# Substitutions in a nanobody modelled against methylglyoxal synthase

The target was methylglyoxal synthase from Leptospira interrogans serogroup Icterohaemorrhagiae serovar Lai.

Target sequence: MKEVSVPAIKRIVLIAHDNRKEDLVNWVKTHREILSKHQLYGTGTTGKLISEETELPVYRFLSGPLGGDQQIGAKIAEGDLDIVIFFWDPLTAQPHDPDVKALLRIAVLYNVPMACNRSTADYMISSPQFTKTYKKILLSYNTKVKKD

Starting nanobody, numbered sequentially along the chain: QVQLVESGGGLVQPGGSLRLSCAASGFTFEKYSMTWVRQAPGKGPEWIATIDSLGFTYYDDSTKGRFTISRDNAKNTLYLQMTSLKPEDTALYYCAKLPKDGTYGDFESADYRGPGTQVTVSS

Predicted structure:
Amino acid sequence: MKEVSVPAIKRIVLIAHDNRKEDLVNWVKTHREILSKHQLYGTGTTGKLISEETELPVYRFLSGPLGGDQQIGAKIAEGDLDIVIFFWDPLTAQPHDPDVKALLRIAVLYNVPMACNRSTADYMISSPQFTKTYKKILLSYNTKVKKD
Amino acid sequence: QVQLVESGGGLVQPGGSLRLSCAASGFTFEKYSMTWVRQAPGKGPEWIATIDSLGFTYYDDSTKGRFTISRDNAKNTLYLQMTSLKPEDTALYYCAKLPKDGTYGDFESADYRGPGTQVTVSS
Repeated sequence: MKEVSVPAIKRIVLIAHDNRKEDLVNWVKTHREILSKHQLYGTGTTGKLISEETELPVYRFLSGPLGGDQQIGAKIAEGDLDIVIFFWDPLTAQPHDPDVKALLRIAVLYNVPMACNRSTADYMISSPQFTKTYKKILLSYNTKVKKD
Repeated sequence: QVQLVESGGGLVQPGGSLRLSCAASGFTFEKYSMTWVRQAPGKGPEWIATIDSLGFTYYDDSTKGRFTISRDNAKNTLYLQMTSLKPEDTALYYCAKLPKDGTYGDFESADYRGPGTQVTVSS
């Protein structure tokens, strides 16, 4: 087992399927003061919408069709993202929507907290761990992805 | 109207240090992300670093740990501190202003850029 330090200022990626983008923007607005103290990332279209609606700077990865979800997965594997907020649509996903299963798999492998709905995101942002340094545990050399 | 003017370039030996400055005018400097880009002869432009309006910094992997971006909003000035310089760092360095909705590492979304300052790393 390996301890990895997670900084107090979090690198947070904000992702939403098309039908969930409004909900995610509203969640960011609700928590604007806390979120402004962290480094925010998003996919191209989601990041653009959030920055326009909240005036928070959001570092934008490429859009999903241009490889944005693969960029996010790579950053998770490199230890460069600390929290994933991904409001996905279980009913009517579009062809260009990010692949939730792929991101979930890599987040689980690297023990990155992931909130897939507003309730979980609300619990997560209320935690003292959201604004404090903490240690998370990884297996030191066994990084094989488990099935589902 | 928007002006960006770089300075601080020059000839330096390998392992040396330089501090680049970018003086900005004609816009509300503190409200925008600012970026450094370099271009070597015969190569395409290469993103180096961005600093956002809240002061968070983002770096390309090739210069991470050697280069530091910073800003002084009171002086409307962007900086790039370069250390451990290598011959492959030889390039024209310029700063650029991003619109509010600029894309990660995509300095082509920049709406204004300066003429640049030459950095030459040679024995």

All structures and effects on binding were predicted by computer, and none was measured.

## Variant 1: leucine 54 to arginine

Changing leucine 54 to arginine in the nanobody's CDR2 loop was expected to help. The starting design had no reliable placement on the target, whereas Arg54 hydrogen-bonded to the backbone of target Ser36 and His38 and lay against Pro57. Ser36 sits near the end of a helix, where carbonyl oxygens are often free to accept hydrogen bonds. Arginine probably anchored the loop by supplying donors that a leucine side chain lacks. This variant became the running best.

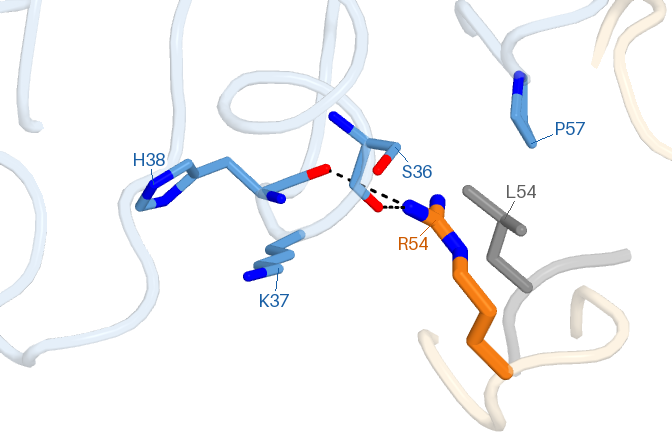
Leucine 54 (gray) to arginine (orange), with target Ser36, Lys37, His38 and Pro57 in blue. These views use one predicted model apiece and draw its polar contacts as dashes; only those that persist from model to model count as bonds in the text.

## Variant 2: glycine 102 to alanine

In CDR3, the substitution of glycine 102 to alanine was expected to hurt. The backbone of Gly102 had formed a hydrogen bond with Ser51 in a target helix, but with alanine the nanobody could not be placed with confidence. Even a methyl group may have crowded this close approach or restricted the loop's shape. Glycine was retained.

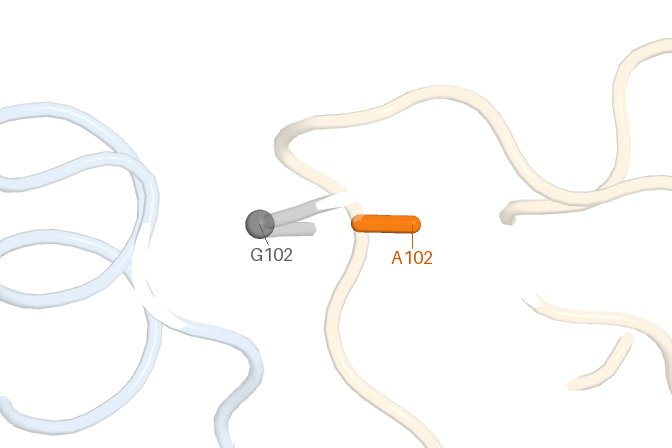
Glycine 102 to alanine, with the earlier nanobody overlaid on the new pose and no target residue near enough to draw.

## Variant 3: threonine 103 to serine

Threonine 103 to serine, at the next CDR3 position, was expected to hurt and was not kept. Thr103 had only grazed target Ser51, Pro57 and Val58, yet removing its methyl group left the binding mode uncertain. Such light contacts did not explain the loss.

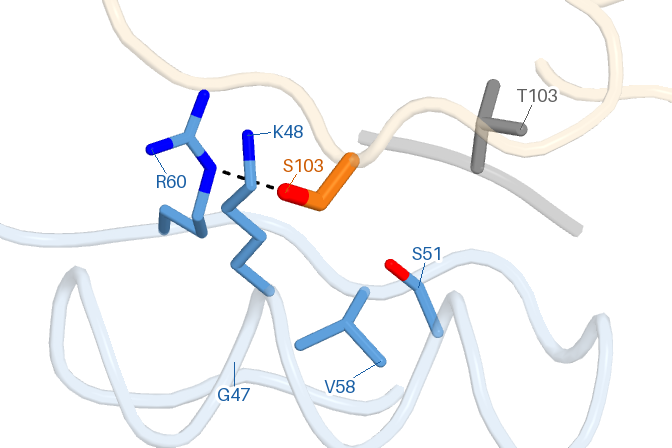
Threonine 103 to serine, beside target Gly47, Lys48, Ser51, Val58 and Arg60.

## Variant 4: glycine 105 to asparagine

This variant changed glycine 105 to asparagine in CDR3, which was expected to hurt. Gly105 had lain just within reach of target Val58 and Tyr59, and with asparagine no dependable complex emerged. The loop, as it then stood, may have been unable to accommodate the added side chain. The running best was unchanged.

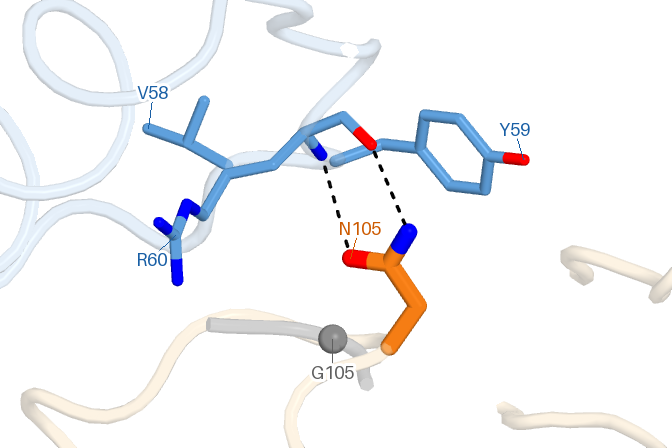
Glycine 105 to asparagine, near target Val58, Tyr59 and Arg60.

## Variant 5: tyrosine 58 to leucine

Converting tyrosine 58 to leucine in CDR2 was expected to hurt severely. Nanobody Tyr58 had rested on the target's strand residues Gln39, Tyr41 and Tyr59, and the leucine variant had no well-defined position. A flat aromatic ring probably covered this tyrosine-rich surface in a way that a shorter, branched hydrocarbon could not. Tyrosine stayed.

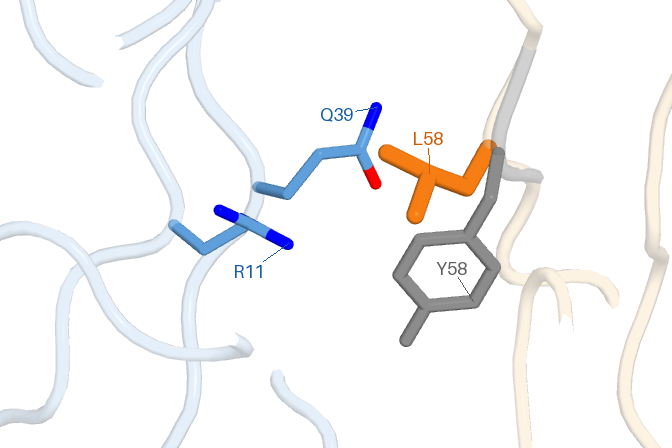
Tyrosine 58 to leucine, with target Arg11 and Gln39 and the earlier nanobody superimposed on the new pose.

## Variant 6: glycine 102 to asparagine

Glycine 102 to asparagine was expected to hurt, so the running best stood. The arrangement in which Gly102 bonded to target Ser51 again gave way to an uncertain one. Since a polar amide and a small nonpolar group had both been unfavorable, the position seemed to need glycine's compactness or backbone freedom.

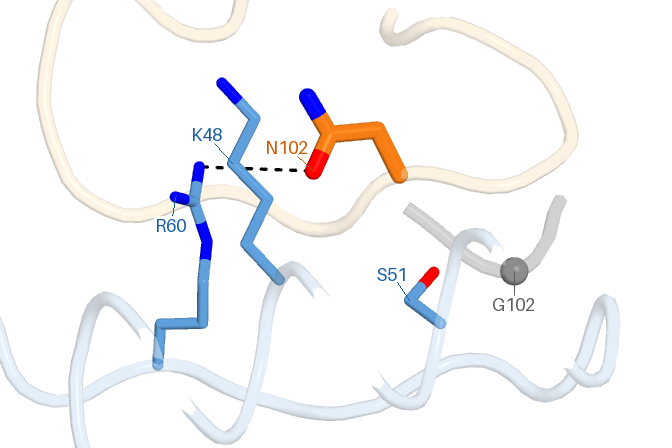
Glycine 102 to asparagine, overlaid in the new pose near target Lys48, Ser51 and Arg60.

## Variant 7: aspartate 101 to lysine

A charge reversal in CDR3, aspartate 101 to lysine, was expected neither to help nor to hurt. Asp101 had brushed target Glu55 and Pro57, while Lys101 lay along Glu55 and formed a salt bridge with it. Nanobody Thr103 also gained packing against target Gly47 and Val58, as did nanobody Tyr104 against target Pro57. These additions brought no net gain, perhaps because an exposed salt bridge barely repays the cost of shedding water and ordering a flexible chain. The substitution was not adopted.

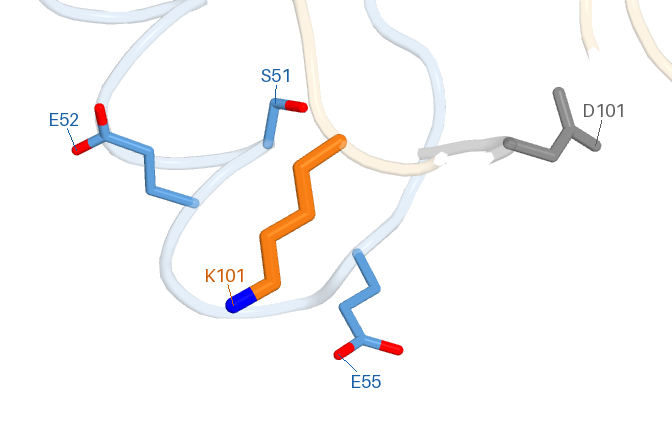
Aspartate 101 to lysine, superimposed in the new pose with target Ser51, Glu52 and Glu55.

## Variant 8: arginine 54 to alanine and glycine 105 to glutamate

Made together, arginine 54 to alanine and glycine 105 to glutamate were expected to hurt greatly. Alanine removed the group that had bonded to the backbone of target Ser36 and His38, while glutamate added bulk and charge where glycine had skimmed target Val58 and Tyr59. The resulting placement was unreliable. The harm could not be apportioned between the substitutions, and both were dropped.

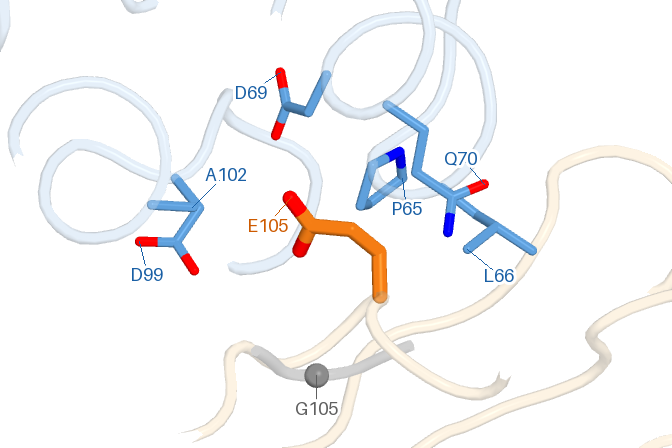
Glycine 105 to glutamate, overlaid in the new pose among target Pro65, Leu66, Asp69, Gln70, Asp99 and Ala102.

## Variant 9: arginine 54 to lysine and tyrosine 104 to valine

Pairing arginine 54 to lysine with tyrosine 104 to valine was expected to hurt. Lysine kept the positive charge but lacked the branched array of donors that arginine had offered the target backbone. Valine removed the CDR3 ring that had leaned on target Lys48 and Arg60. No convincing complex was predicted, though neither substitution could be blamed alone. The pair was set aside.

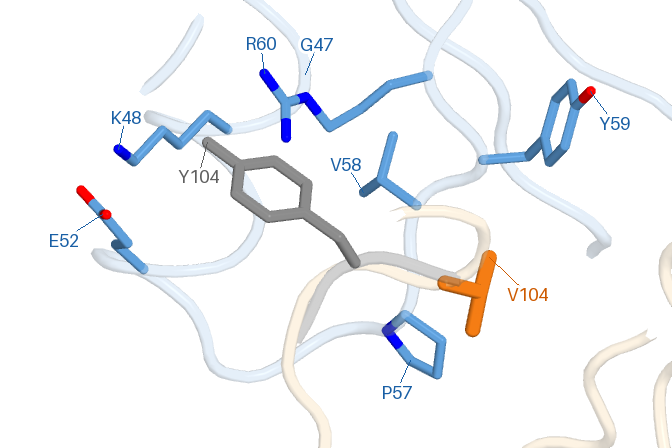
Tyrosine 104 to valine, with nearby target residues including Lys48, Pro57, Val58, Tyr59 and Arg60.

## Variant 10: lysine 100 to histidine

At CDR3, lysine 100 to histidine was expected to hurt badly, and lysine was kept. Lys100 had made only glancing contact with target Glu55, yet the histidine variant could not be positioned reliably. A shorter, mostly neutral side chain might have forfeited attraction to that glutamate, but the contact did not account for so large an effect.

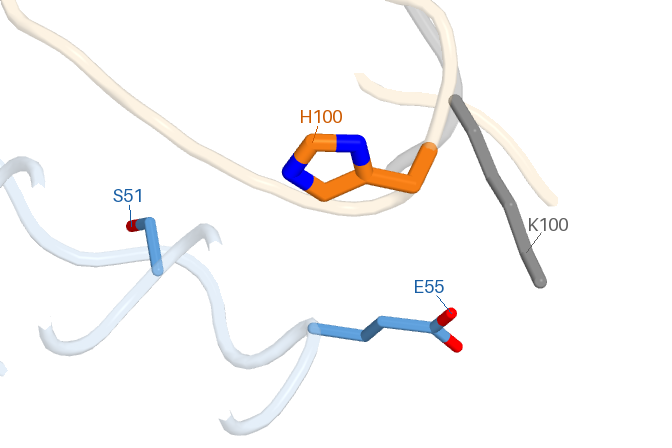
Lysine 100 to histidine, next to target Ser51 and Glu55.

## Variant 11: threonine 103 to tyrosine

Enlarging threonine 103 to tyrosine was expected to hurt. In place of threonine's faint contacts, Tyr103 packed against target Arg60 and hydrogen-bonded to it. The nanobody shifted, bringing its Tyr104 onto target Pro57 and its Asp106 onto target Leu62, while its Arg54 lost the bond to the backbone of target His38. That displacement may have cost more than the new contacts returned. Threonine remained, apparently a better fit than either serine or tyrosine.

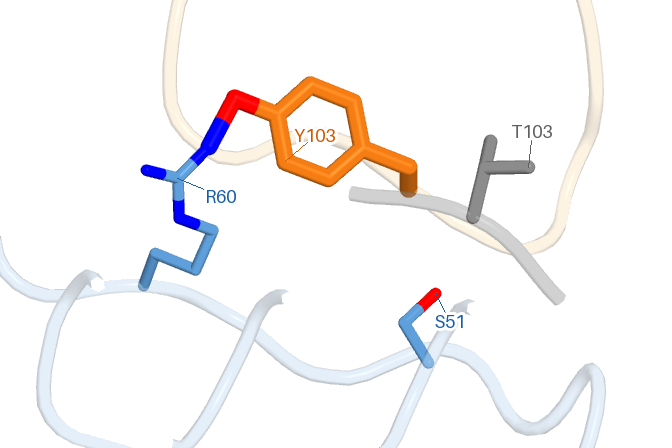
Threonine 103 to tyrosine, with target Ser51 and Arg60.

## Variant 12: arginine 54 to tryptophan

The single substitution of arginine 54 to tryptophan was expected to hurt considerably and was discarded. Where arginine had engaged target Ser36, His38 and Pro57, tryptophan gave no trustworthy arrangement. Taken with the original leucine, this suggested that hydrophobic bulk could not replace a long side chain tipped with hydrogen-bond donors.

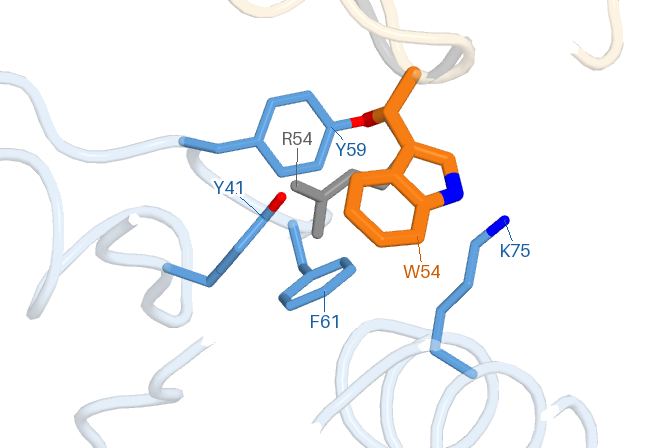
Arginine 54 to tryptophan, overlaid in the new pose near target Tyr41, Tyr59, Phe61 and Lys75.

## Variant 13: aspartate 101 to glycine and tyrosine 104 to valine

The combination of aspartate 101 to glycine and tyrosine 104 to valine was expected to help. Gly101 exchanged aspartate's marginal contacts for a backbone hydrogen bond to target Ser51. Val104 gave up the ring's packing on target Lys48 and Arg60, instead meeting Tyr59 and forming a main-chain hydrogen bond with the backbone of Val58. Nanobody Lys100 also settled against target Glu55.

Smaller residues plausibly let the CDR3 backbone approach more closely, and removing an acid near Glu55 may have eased repulsion. Neither substitution was tested alone, so the credit belonged to the pair. Both joined Arg54 in the running best.

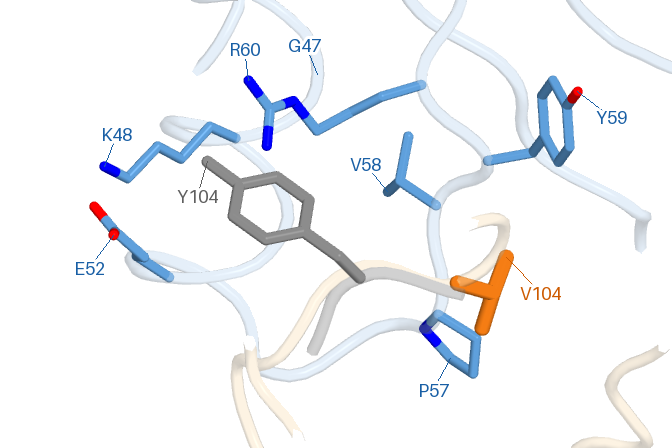
Tyrosine 104 to valine, shown with target Gly47, Lys48, Glu52 and Pro57 through Arg60.

## Variant 14: glycine 101 to lysine

Changing the new glycine 101 to lysine was expected to hurt. Lys101 preserved the backbone bond to target Ser51 and added packing against Glu52 and Glu55, while nanobody Val104 reached target Pro57. However, nanobody Lys100 no longer packed against Glu55, suggesting that the adjacent lysines competed for that glutamate. Gly101 was retained.

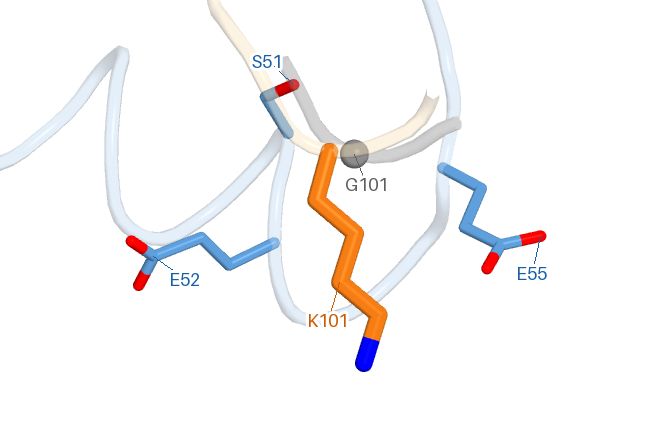
Glycine 101 to lysine, beside target Ser51, Glu52 and Glu55.

## Variant 15: glycine 105 to asparagine

Glycine 105 to asparagine, now made alongside Gly101 and Val104, was expected to help greatly. Whereas glycine had scarcely reached target Tyr59, Asn105 lay against Tyr59 and Arg60 and hydrogen-bonded to the Arg60 backbone. Nanobody Thr103 moved its packing from target Lys48 to Val58, and nanobody Val104 gained contact with target Pro57.

An amide is well suited to pairing with the exposed backbone of a strand. Because the same substitution had been unfavorable in variant 4, the intervening changes at positions 101 and 104 had probably positioned the loop to use it. This variant became the running best.

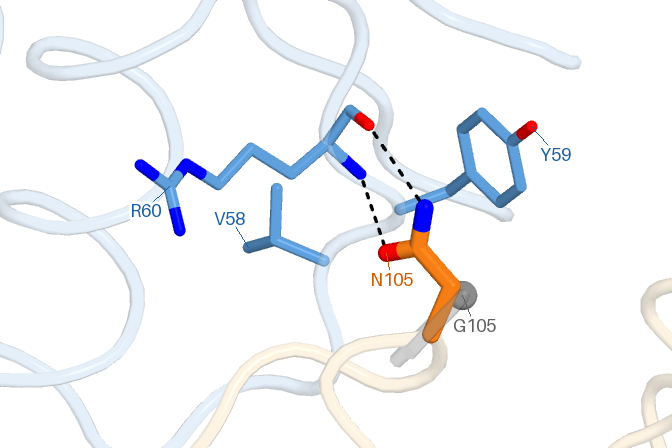
Glycine 105 to asparagine, alongside target Val58, Tyr59 and Arg60.

## Variant 16: glycine 101 to lysine

With Asn105 present, glycine 101 to lysine was expected to make little difference. Lys101 kept the bond to target Ser51 and rested on Glu55, but lacked the main-chain bond that glycine now made with target Glu52. Nanobody Tyr58 gained packing on target Gln39, while nanobody Lys100, Thr103 and Asn105 lost theirs on target Glu55, Val58 and Arg60, respectively. The contacts did not clearly explain why these losses were tolerated. The running best kept glycine.

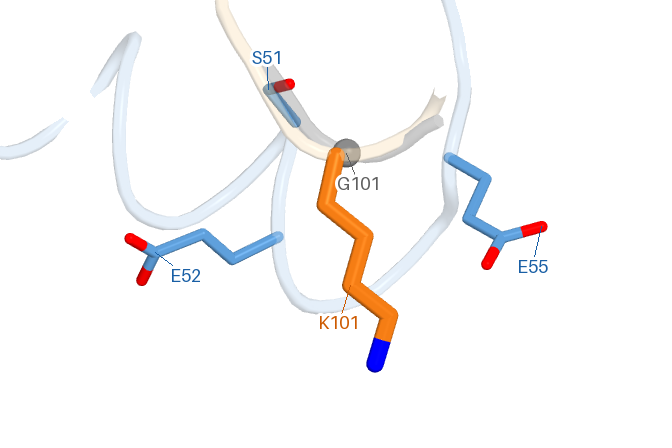
Glycine 101 to lysine, with Ser51, Glu52 and Glu55 of the target.

## Variant 17: phenylalanine 56 to glutamine

In CDR2, phenylalanine 56 to glutamine was expected to hurt. Phe56 had spanned target Ile9, Lys37, His38 and Gln39, of which glutamine held only Gln39. Nanobody Arg54 and Tyr58 also lost their packing on target Pro57 and Tyr41, respectively, although the backbone of nanobody Thr103 gained a bond to target Ser51. The ring probably both covered its own patch and steadied its neighbors, which a flexible polar chain did less well. Phenylalanine was kept.

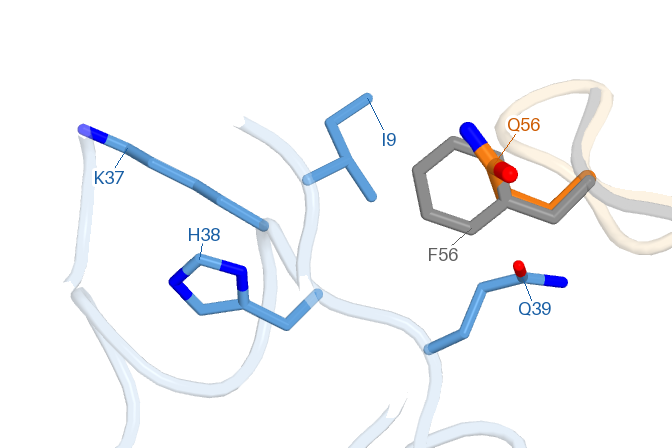
Phenylalanine 56 to glutamine, near target Ile9, Lys37, His38 and Gln39.

## The final design

Variant 15 was the best overall. It carried leucine 54 to arginine, aspartate 101 to glycine, tyrosine 104 to valine and glycine 105 to asparagine, which together were expected to help greatly relative to the start, and its interface was predicted with confidence.

Final sequence: QVQLVESGGGLVQPGGSLRLSCAASGFTFEKYSMTWVRQAPGKGPEWIATIDSRGFTYYDDSTKGRFTISRDNAKNTLYLQMTSLKPEDTALYYCAKLPKGGTVNDFESADYRGPGTQVTVSS

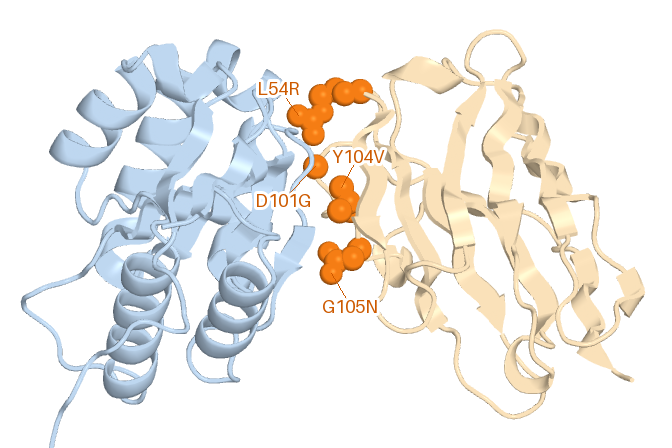
The final complex, with the target in pale blue, the nanobody in pale orange and side chains that differ from the start as orange spheres.

## What the predictions favored

In CDR2, the predictions favored arginine at position 54, donating hydrogen bonds to the backbone of target Ser36 and His38, supported by aromatic rings. Phe56 covered the patch around target Ile9 and His38, and Tyr58 lay on target Tyr41 and Tyr59. The framework added Trp47 against target Tyr59 and salt bridges from Asp61 and Lys64 to target Lys75 and Asp80, respectively, although these positions were never varied.

In CDR3, they favored a compact loop that bonded through its backbone. Lys100 met target Glu55, and glycines at 101 and 102 lay against the target helix at Ser51. Modestly sized Thr103, Val104 and Asn105 followed the target from Pro57 to Arg60, with asparagine favored only once Gly101 and Val104 were in place.

The predictions argued against hydrophobic replacements for Arg54, loss of the ring at 56 or 58, histidine at 100, side chains at 102, and serine or tyrosine at 103. Lysine at 101 never brought a gain, even when it formed a salt bridge. Overall, this surface appeared to favor aromatic packing from CDR2 and close backbone hydrogen bonding from CDR3 over the extra contacts of bulky CDR3 side chains.